# An antibody Fv against a bacterial stress-response A/B barrel domain-containing protein

The target is a bacterial stress-response A/B barrel domain-containing protein: MINHGVVFTLKSDSVLSLEAFLTEALKLKKIDGLMDFQIVRETSPKNKFEFGLFMKFKNPKTYQYYNNHPDHVSFVQNIWIPNVEDFMEIDYEKIL

The starting Fv, numbered sequentially along each chain: VH: EVQLVQSGAEVKKPGASVKVSCKASGYTFTEDFFYWVRQAPGQGLEWIGEIFYSGRYKNFNEKFKSRATLTVDTSTSTAYLELSSLRSEDTAVYYCAREDDEDYWGQGTLVTVSS VL: DIQMTQSPSSLSASVGDRVTITCKASQNIFRSLAWFQQKPGKAPKGLIRSANELESGVPSRFSGSGSGTDFTLTISSLQPEDFATYYCQQDYGAQTTFGQGTKVEIK

Predicted starting complex, target first:
């Protein structure tokens, strides 16, 4: 099981509203192999990132399928890059 | 209660094909995989392949890739395994399984391949 | 492909015994390991996922440990209903693979 998370903040002058951005992000859920998709809001003042996308993949092959999927590529080029100011990714597994 | 119910036992001749069904009941699907595993008499478990419930993503054991077909009918919540060019060594119990929050297995389908 | 080697192939034990089964992966699979139980004539049943997470309804005498390449299934106090064959499975790689199985016989 591959856990993939990204935390991010939108540009102050982003072309899309928050609601429009999140609507586009939600479409990623339809890509086969993507499991437990969550769109989350940061609730602690200690972190500079405001939102997160979290998801799981059964194995590296399903993760690669997602990463190379035309819808994911289009989302990154047309939605993510123009509107996200900063982000941090983490791929992880549960150890306890 | 969620259940996986498989089609009945089959007897086939070498060179034929078989299609095993696996119907999910209890409620309709969430984002999950159907897995196919077989077990020859007295042998261990052998993974055949997997299909995502929407049916677009599939992955196969290379041993079966040229002969196995996996499909899903979402309207009936049914997964299918078709295995072509059957040989006597394909005689086995074929299981479907799905892993979600809980582990579910079909009852198994015995496929006997004999001349 | 990632090979999974179980030890022992079989064992006999008495009710109340502590039973340990090991599984070794040919390369790092992190914690992407599951344990299954199979009784004669029945479908396999999931016991443990992600190396140490018990499946729903599995008795607490079952436990899993390990990460990387070396994994262990432990039955702390063997019961008569634990007579079965046990399989480990990895699903980290592109090809899912099972160990060859360990048959547990009750004396």
């Amino acid at each position: 099981m591959i856990n993939h998370g990204v935390v991010f903040t939108l540009k102050s002058d982003s072309v899309l509203s928050l609601e429009a951005f999140l609507t586009e992000a939600l479409k990623l859920k339809k890509i086969d192999g993507l499991m437990d998709f969550q769109i989350v809001r940061e609730t602690s003042p200690k972190n500079k990132f405001e939102f997160g996308l979290f998801m799981k993949f059964k194995n590296p092959k399903t993760y690669q399928y997602y990463n190379n999927h035309p819808d994911h590529v289009s989302f990154v080029q047309n939605i993510w890059i123009p509107n996200v100011e900063d982000f941090m990714e983490i791929d992880y597994e549960k150890i306890l | 209660e969620v259940q996986l119910v498989q089609s009945g036992a089959e007897v086939k001749k070498p060179g034929a094909s078989v299609k095993v069904s696996c119907k999910a009941s209890g409620y309709t699907f969430t984002e999950d995989f159907f897995y196919w595993v077989r077990q020859a008499p007295g042998q261990g478990l052998e993974w055949i392949g997997e299909i995502f419930y929407s049916g677009r993503y599939k992955n196969f054991n290379e041993k079966f890739k040229s002969r196995a077909t996996l499909t899903v009918d979402t309207s009936t919540s049914t997964a299918y395994l078709e295995l072509s060019s059957l040989r006597s060594e394909d005689t086995a119990v074929y299981y479907c399984a799905r892993e979600d929050d809980e582990d579910y297995w079909g009852q198994g389908t015995l496929v006997t391949v004999s001349s | 492909d990632i090979q999974m080697t179980q030890s022992p192939s079989s064992l006999s034990a008495s009710v109340g015994d502590r039973v340990t089964i090991t599984c070794k992966a040919s390369q790092n699979i992190f914690r992407s390991l599951a344990w299954f139980q199979q009784k004669p004539g029945k479908a396999p049943k999931g016991l443990i996922r992600s190396a140490n997470e018990l499946e729903s309804g599995v008795p607490s005498r079952f436990s899993g440990s390990g990460s990387g390449t070396d994994f262990t299934l432990t039955i702390s106090s063997l019961q008569p209903e634990d007579f079965a064959t046990y399989y480990c499975q990895q699903d980290y790689g592109a090809q899912t693979t099972f160990g060859q199985g360990t048959k547990v016989e009750i004396k």

All structures and binding outcomes here are computed, and none has been checked by experiment.

## Around target Asp32 and Glu93

Heavy-chain S54V with light-chain R31M is predicted to impair binding. In the baseline, heavy-chain Ser54 hydrogen-bonds to target Asp32, while light-chain Arg31 lies against target Glu93 and Ile95 and hydrogen-bonds to both. Valine lacks the hydroxyl and methionine the guanidinium group, so either could weaken a polar attachment. The variant cannot be placed reliably on the target, and the starting design remains the baseline.

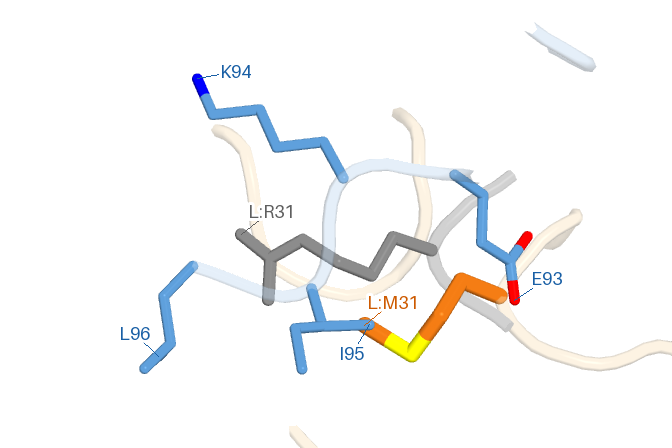
Light-chain R31M beside target Glu93, Lys94, Ile95 and Leu96, with the old side chain gray, the new one orange and target residues blue. Here and below, any dashes link polar atoms that lie close in one sampled model; the text follows the consensus of the predictions, so the two can differ.

Combining heavy-chain F52Q with light-chain F30L/R31K is predicted to impair binding severely. Heavy-chain Phe52 covers target Asp32 and Gly33, and light-chain Phe30 rests on target Glu93. Glycine leaves the backbone exposed, which probably suits a flat ring better than a flexible amide. Lysine keeps the charge of light-chain Arg31 but offers fewer hydrogen-bonding options. No dependable pose emerges to distinguish these effects.

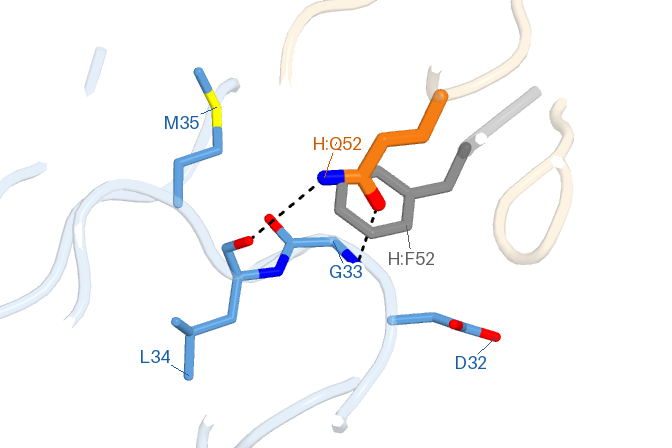
Heavy-chain F52Q with target Asp32, Gly33, Leu34 and Met35.

Heavy-chain S54A/Y57Q/N59F, all in CDR-H2, is also predicted to impair binding greatly. The replacements remove the serine hydroxyl that binds target Asp32, the tyrosine ring that spans target Asp32, Thr62 and Tyr65, and the asparagine amide that binds target Lys61. The pose becomes uncertain, plausibly because the loop gives up both polar and shape complementarity.

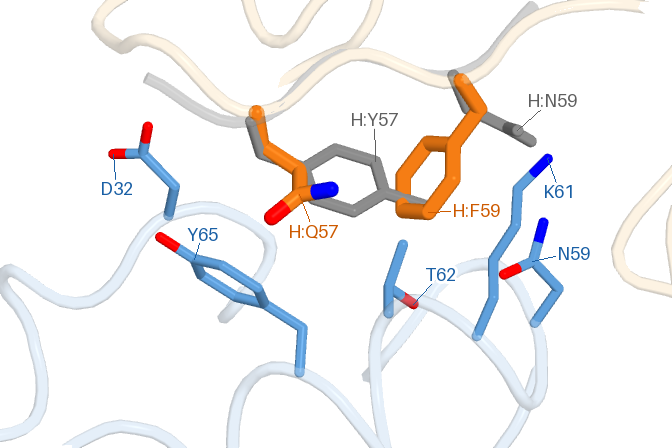
Heavy-chain Y57Q/N59F near target Asp32, Asn59, Lys61, Thr62 and Tyr65.

For heavy-chain G55Y/R56K with light-chain F30R, binding is predicted to be strongly impaired. Heavy-chain Gly55 only grazes target Asp32, but its neighbour Arg56 forms a salt bridge with that residue and a hydrogen bond to the backbone of target Lys30. Tyrosine may strain the loop, and lysine may not reproduce arginine's geometry. With no trustworthy pose, both explanations remain conjecture.

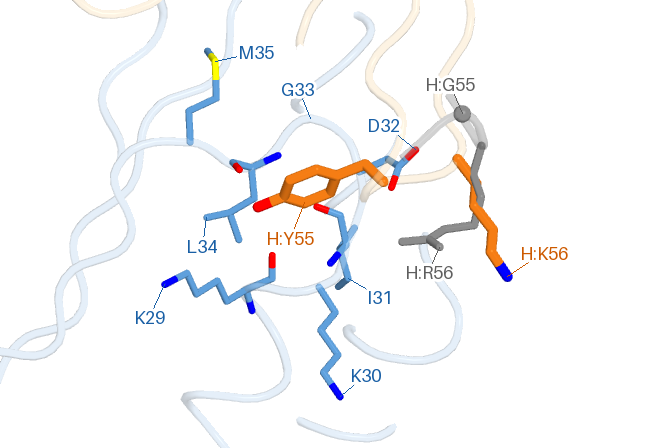
Heavy-chain G55Y/R56K, superimposed on the baseline's pose, beside target Lys29 through Met35.

Heavy-chain G55Y paired with light-chain F30N is predicted to impair binding sharply too, and its placement is unresolved. Heavy-chain Arg56 is intact this time, which casts suspicion on the shared G55Y, since glycine permits backbone angles that tyrosine disfavors. However, this variant also removes the light-chain ring from target Glu93, so the glycine's role is not isolated.

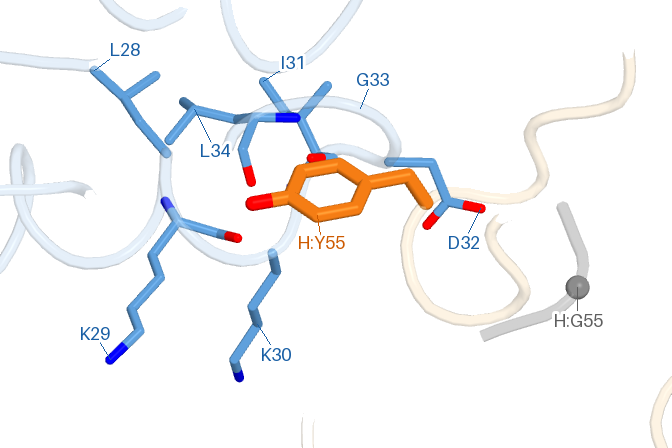
Heavy-chain G55Y, superimposed on the baseline's pose, beside target Leu28 through Leu34.

Heavy-chain Y57S with light-chain R31T/E53I is predicted to impair binding markedly. Serine is too small to fill the tyrosine's place against target Thr62 and Tyr65, and threonine lacks arginine's reach along target Glu93 and Ile95. Isoleucine cannot keep the salt bridge between light-chain Glu53 and target Lys94. Any of these may contribute, and no convincing complex is obtained.

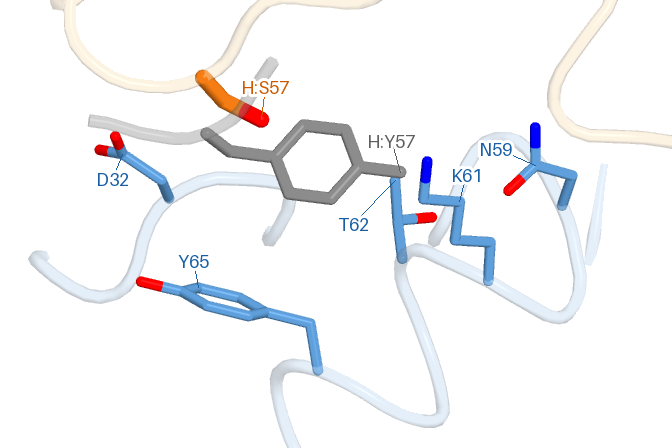
Heavy-chain Y57S near target Asp32, Asn59, Lys61, Thr62 and Tyr65.

## The light-chain loops and their heavy-chain partners

On its own, light-chain G93L is predicted to impair binding severely. This CDR-L3 glycine merely brushes target Asn59, yet replacing it leaves the pose undetermined. Leucine probably crowds the target or alters the loop's conformation. A residue with little contact can matter because it is small. The baseline is still the starting design.

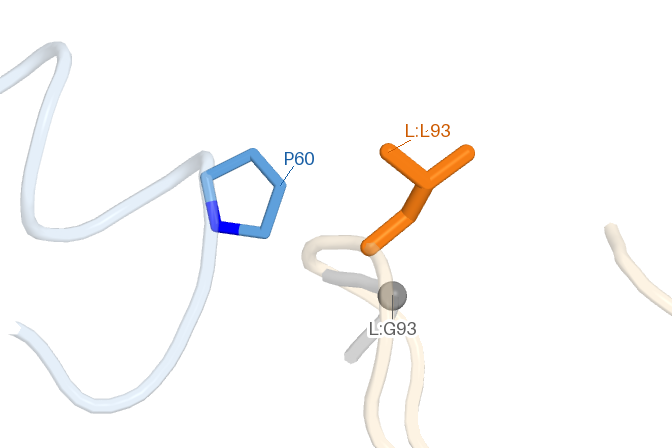
Light-chain G93L next to target Pro60.

Light-chain N52F/A94D is predicted to improve binding. In CDR-L2, Asn52 scarcely reaches target Ile95, whereas phenylalanine lies across target Lys94, Ile95 and Leu96. A nonpolar ring suits this largely aliphatic C-terminal tail. In CDR-L3, Ala94 sits against target Lys61, and aspartate makes only marginal contact there, although its charge is complementary. The ring is the likelier source of the gain, but the replacements are not tested separately. Both enter the baseline.

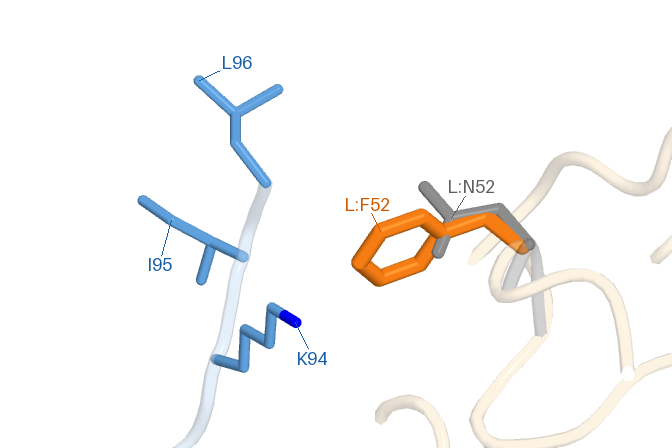
Light-chain N52F against target Lys94, Ile95 and Leu96, with the preceding binder superimposed on the variant's pose.

Heavy-chain F52N/Y57K with light-chain G93E is predicted to impair binding greatly. The heavy chain loses the rings that cover target Asp32, Gly33, Met35, Thr62 and Tyr65. Glutamate might seem suited to nearby target Lys61, but like leucine it adds bulk at light-chain position 93. The variant has no reliable pose and is set aside.

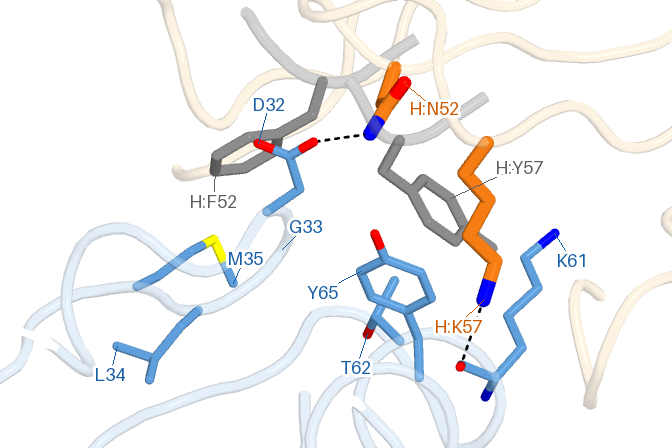
Heavy-chain F52N/Y57K with target Asp32 through Met35, Lys61, Thr62 and Tyr65.

With heavy-chain E31K and light-chain F30R/Q95E, binding is predicted to improve. Light-chain Phe30 has only slight contact with target Glu93 in this baseline, and arginine makes a salt bridge there. Light-chain position 95 has no persistent target contact with either side chain. Heavy-chain Glu31 skims target Lys29, Leu34 and Met35, and its replacement puts a positive charge near Lys29, which should be unfavorable. The salt bridge may outweigh that cost. All three replacements are carried forward, and F30R, seen earlier with heavy-chain G55Y/R56K, evidently depends on its context.

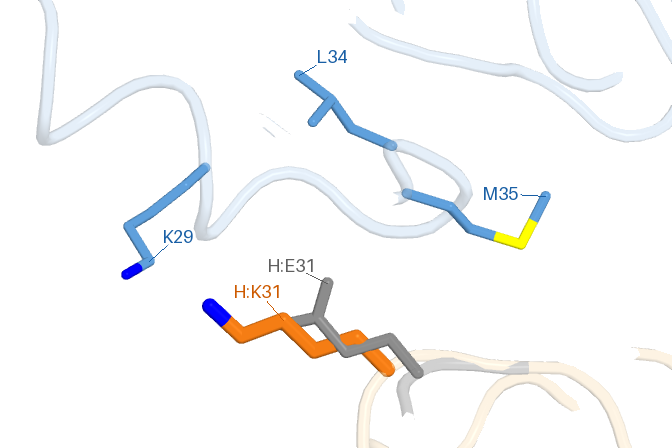
Heavy-chain E31K near target Lys29, Leu34 and Met35.

Light-chain F52Y alone is predicted to impair binding. Tyrosine gains hydrogen bonds to the backbone of target Ile95 and Leu96 and stays against both residues, but loses phenylalanine's contact with target Lys94. The new bonds may not repay that loss and the cost of taking a hydroxyl out of water. Phenylalanine is retained.

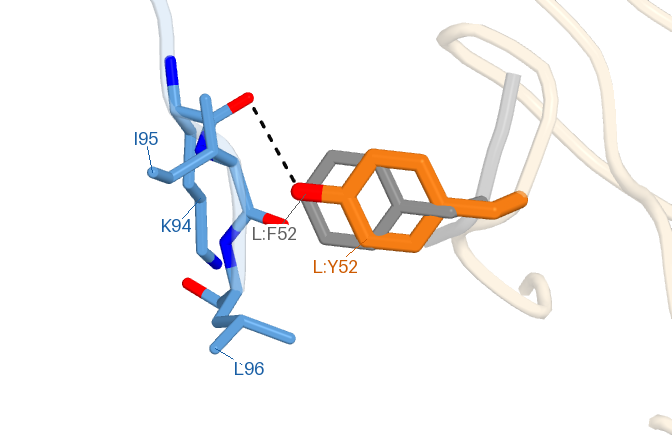
Light-chain F52Y with target Lys94, Ile95 and Leu96.

Heavy-chain F52V/R56P with light-chain F52I is likewise predicted to impair binding. Valine touches target Asp32 and Tyr65 but leaves Gly33 and Met35, while proline gives up arginine's hold on Asp32. Isoleucine reaches target Lys94 and Leu96 but misses Ile95. The Fv shifts, forming salt bridges from heavy-chain Glu50 to target Lys61 and from light-chain Asp91 to target Lys58, while heavy-chain Phe33 leaves target Met35 and Lys58. The new ion pairs apparently do not compensate, and the baseline stands.

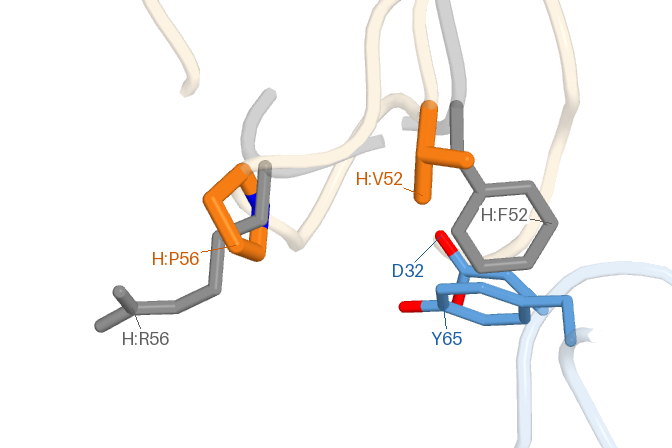
Heavy-chain F52V/R56P near target Asp32 and Tyr65, with the preceding binder superimposed on the variant's pose.

## Around target Lys58 and Lys94

Shortening a CDR-H2 acid with heavy-chain E50D is predicted to improve binding. Both side chains form a salt bridge with target Lys58. Elsewhere, the backbone of light-chain Gly93 gains a hydrogen bond to target Asn59. Heavy-chain Arg56 and Tyr57 lose their backbone hydrogen bonds to target Asp32, and heavy-chain Asn59 no longer lies snugly against target Lys61. Aspartate may let the Fv settle more favorably, though this mixed exchange does not clearly explain the gain. The variant becomes the baseline.

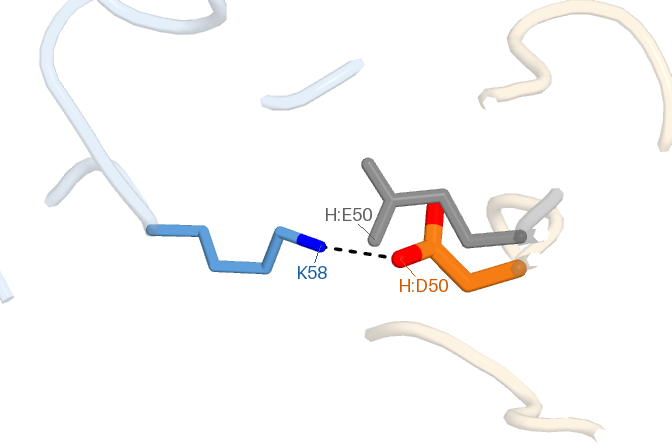
Heavy-chain E50D beside target Lys58.

Heavy-chain F33I, in CDR-H1, is predicted to impair binding severely. Phenylalanine contacts target Met35 and Lys58, whereas isoleucine keeps only Lys58. The Fv moves: heavy-chain Asp50 trades its salt bridge with target Lys58 for one with Lys61, and heavy-chain Arg56 loses its close fit against target Asp32. New hydrogen bonds from heavy-chain Lys31 to the backbone of target Lys29 and Leu34 do not make up the difference. The ring, which is kept, probably helps set the orientation of the whole Fv.

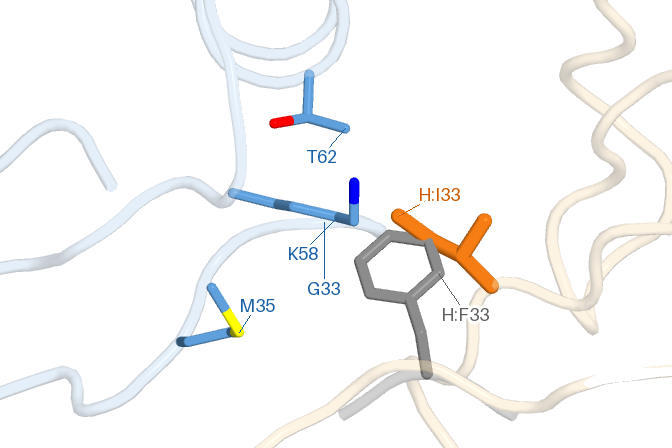
Heavy-chain F33I with target Gly33, Met35, Lys58 and Thr62.

Light-chain E55L is predicted to leave binding essentially unchanged. Neither side chain at this CDR-L2 position makes lasting contact with the target, consistent with the small effect of removing the charge. The baseline keeps glutamate.

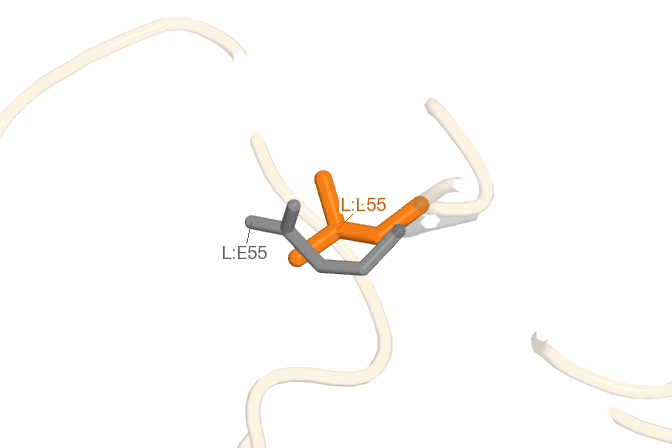
Light-chain E55L, with no target residue close enough to be drawn.

Heavy-chain R56K with light-chain S32H/E53D is predicted to impair binding. Lysine stays against target Asp32 and makes a backbone hydrogen bond, but arginine's salt bridge is gone. Histidine contacts target Met1 more fully than serine does, and aspartate preserves the salt bridge to target Lys94. Heavy-chain Phe33, Tyr57 and Asn59 gain contacts, while light-chain Arg31, Gly93 and Asp94 lose contacts with target Glu93, Asn59 and Lys61, respectively. The missing salt bridge and looser light chain may both contribute. None of these replacements is kept.

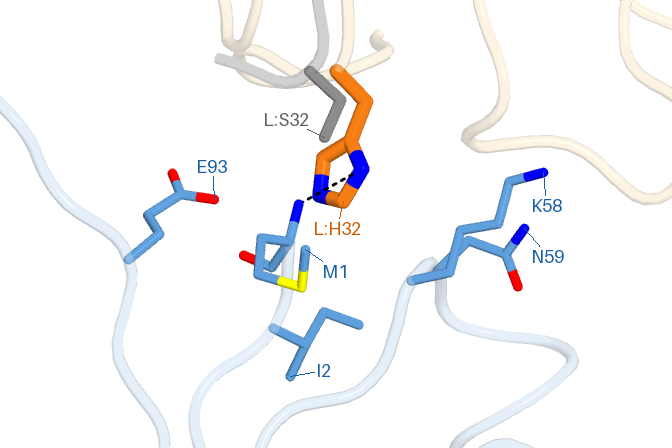
Light-chain S32H among target Met1, Ile2, Lys58, Asn59 and Glu93.

## The interface as a whole

The best design carries heavy-chain E31K/E50D and light-chain F30R/N52F/A94D/Q95E. It is predicted to bind far better than the starting Fv, with moderate confidence in the modelled interface.

Its sequence is: VH: EVQLVQSGAEVKKPGASVKVSCKASGYTFTKDFFYWVRQAPGQGLEWIGDIFYSGRYKNFNEKFKSRATLTVDTSTSTAYLELSSLRSEDTAVYYCAREDDEDYWGQGTLVTVSS VL: DIQMTQSPSSLSASVGDRVTITCKASQNIRRSLAWFQQKPGKAPKGLIRSAFELESGVPSRFSGSGSGTDFTLTISSLQPEDFATYYCQQDYGDETTFGQGTKVEIK

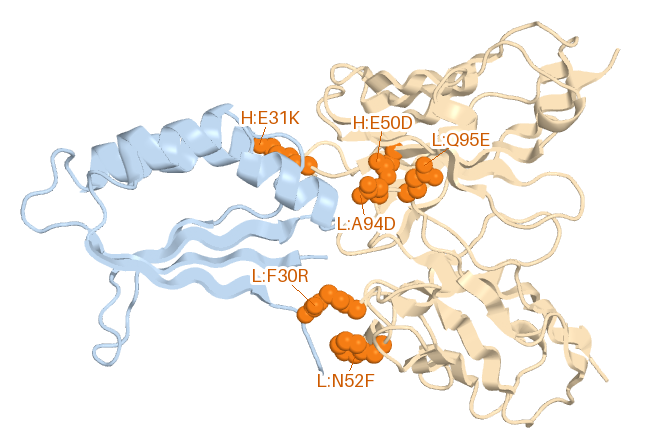
The complete complex, with the target pale blue, the binder pale orange and side chains that differ from the start shown as orange spheres.

On the heavy-chain side, the predictions favor aromatic cover with well-placed polar groups. Phe33 lies over target Met35 and Lys58, and Asp50 pairs with that lysine better than glutamate does. Phe52 and Tyr57 cover target Asp32, Gly33, Met35 and Tyr65 between them, while the Ser54 hydroxyl and Arg56 charge engage target Asp32. Support for these last four positions comes only from combined replacements.

On the light-chain side, the predictions favor phenylalanine at position 52 against the target's Lys94–Leu96 tail, arginines at 30 and 31 near target Glu93, an acid at 53 for target Lys94, and glycine at 93 beside target Asn59.

The predictions argue against bulk at light-chain 93 and probably heavy-chain 55, a hydroxyl on the light-chain 52 ring, and isoleucine in place of heavy-chain Phe33. Heavy-chain Lys31, close to target Lys29, is carried along without evidence that it helps. Overall, they favor matching the target's charges while preserving the rings that cover its surface.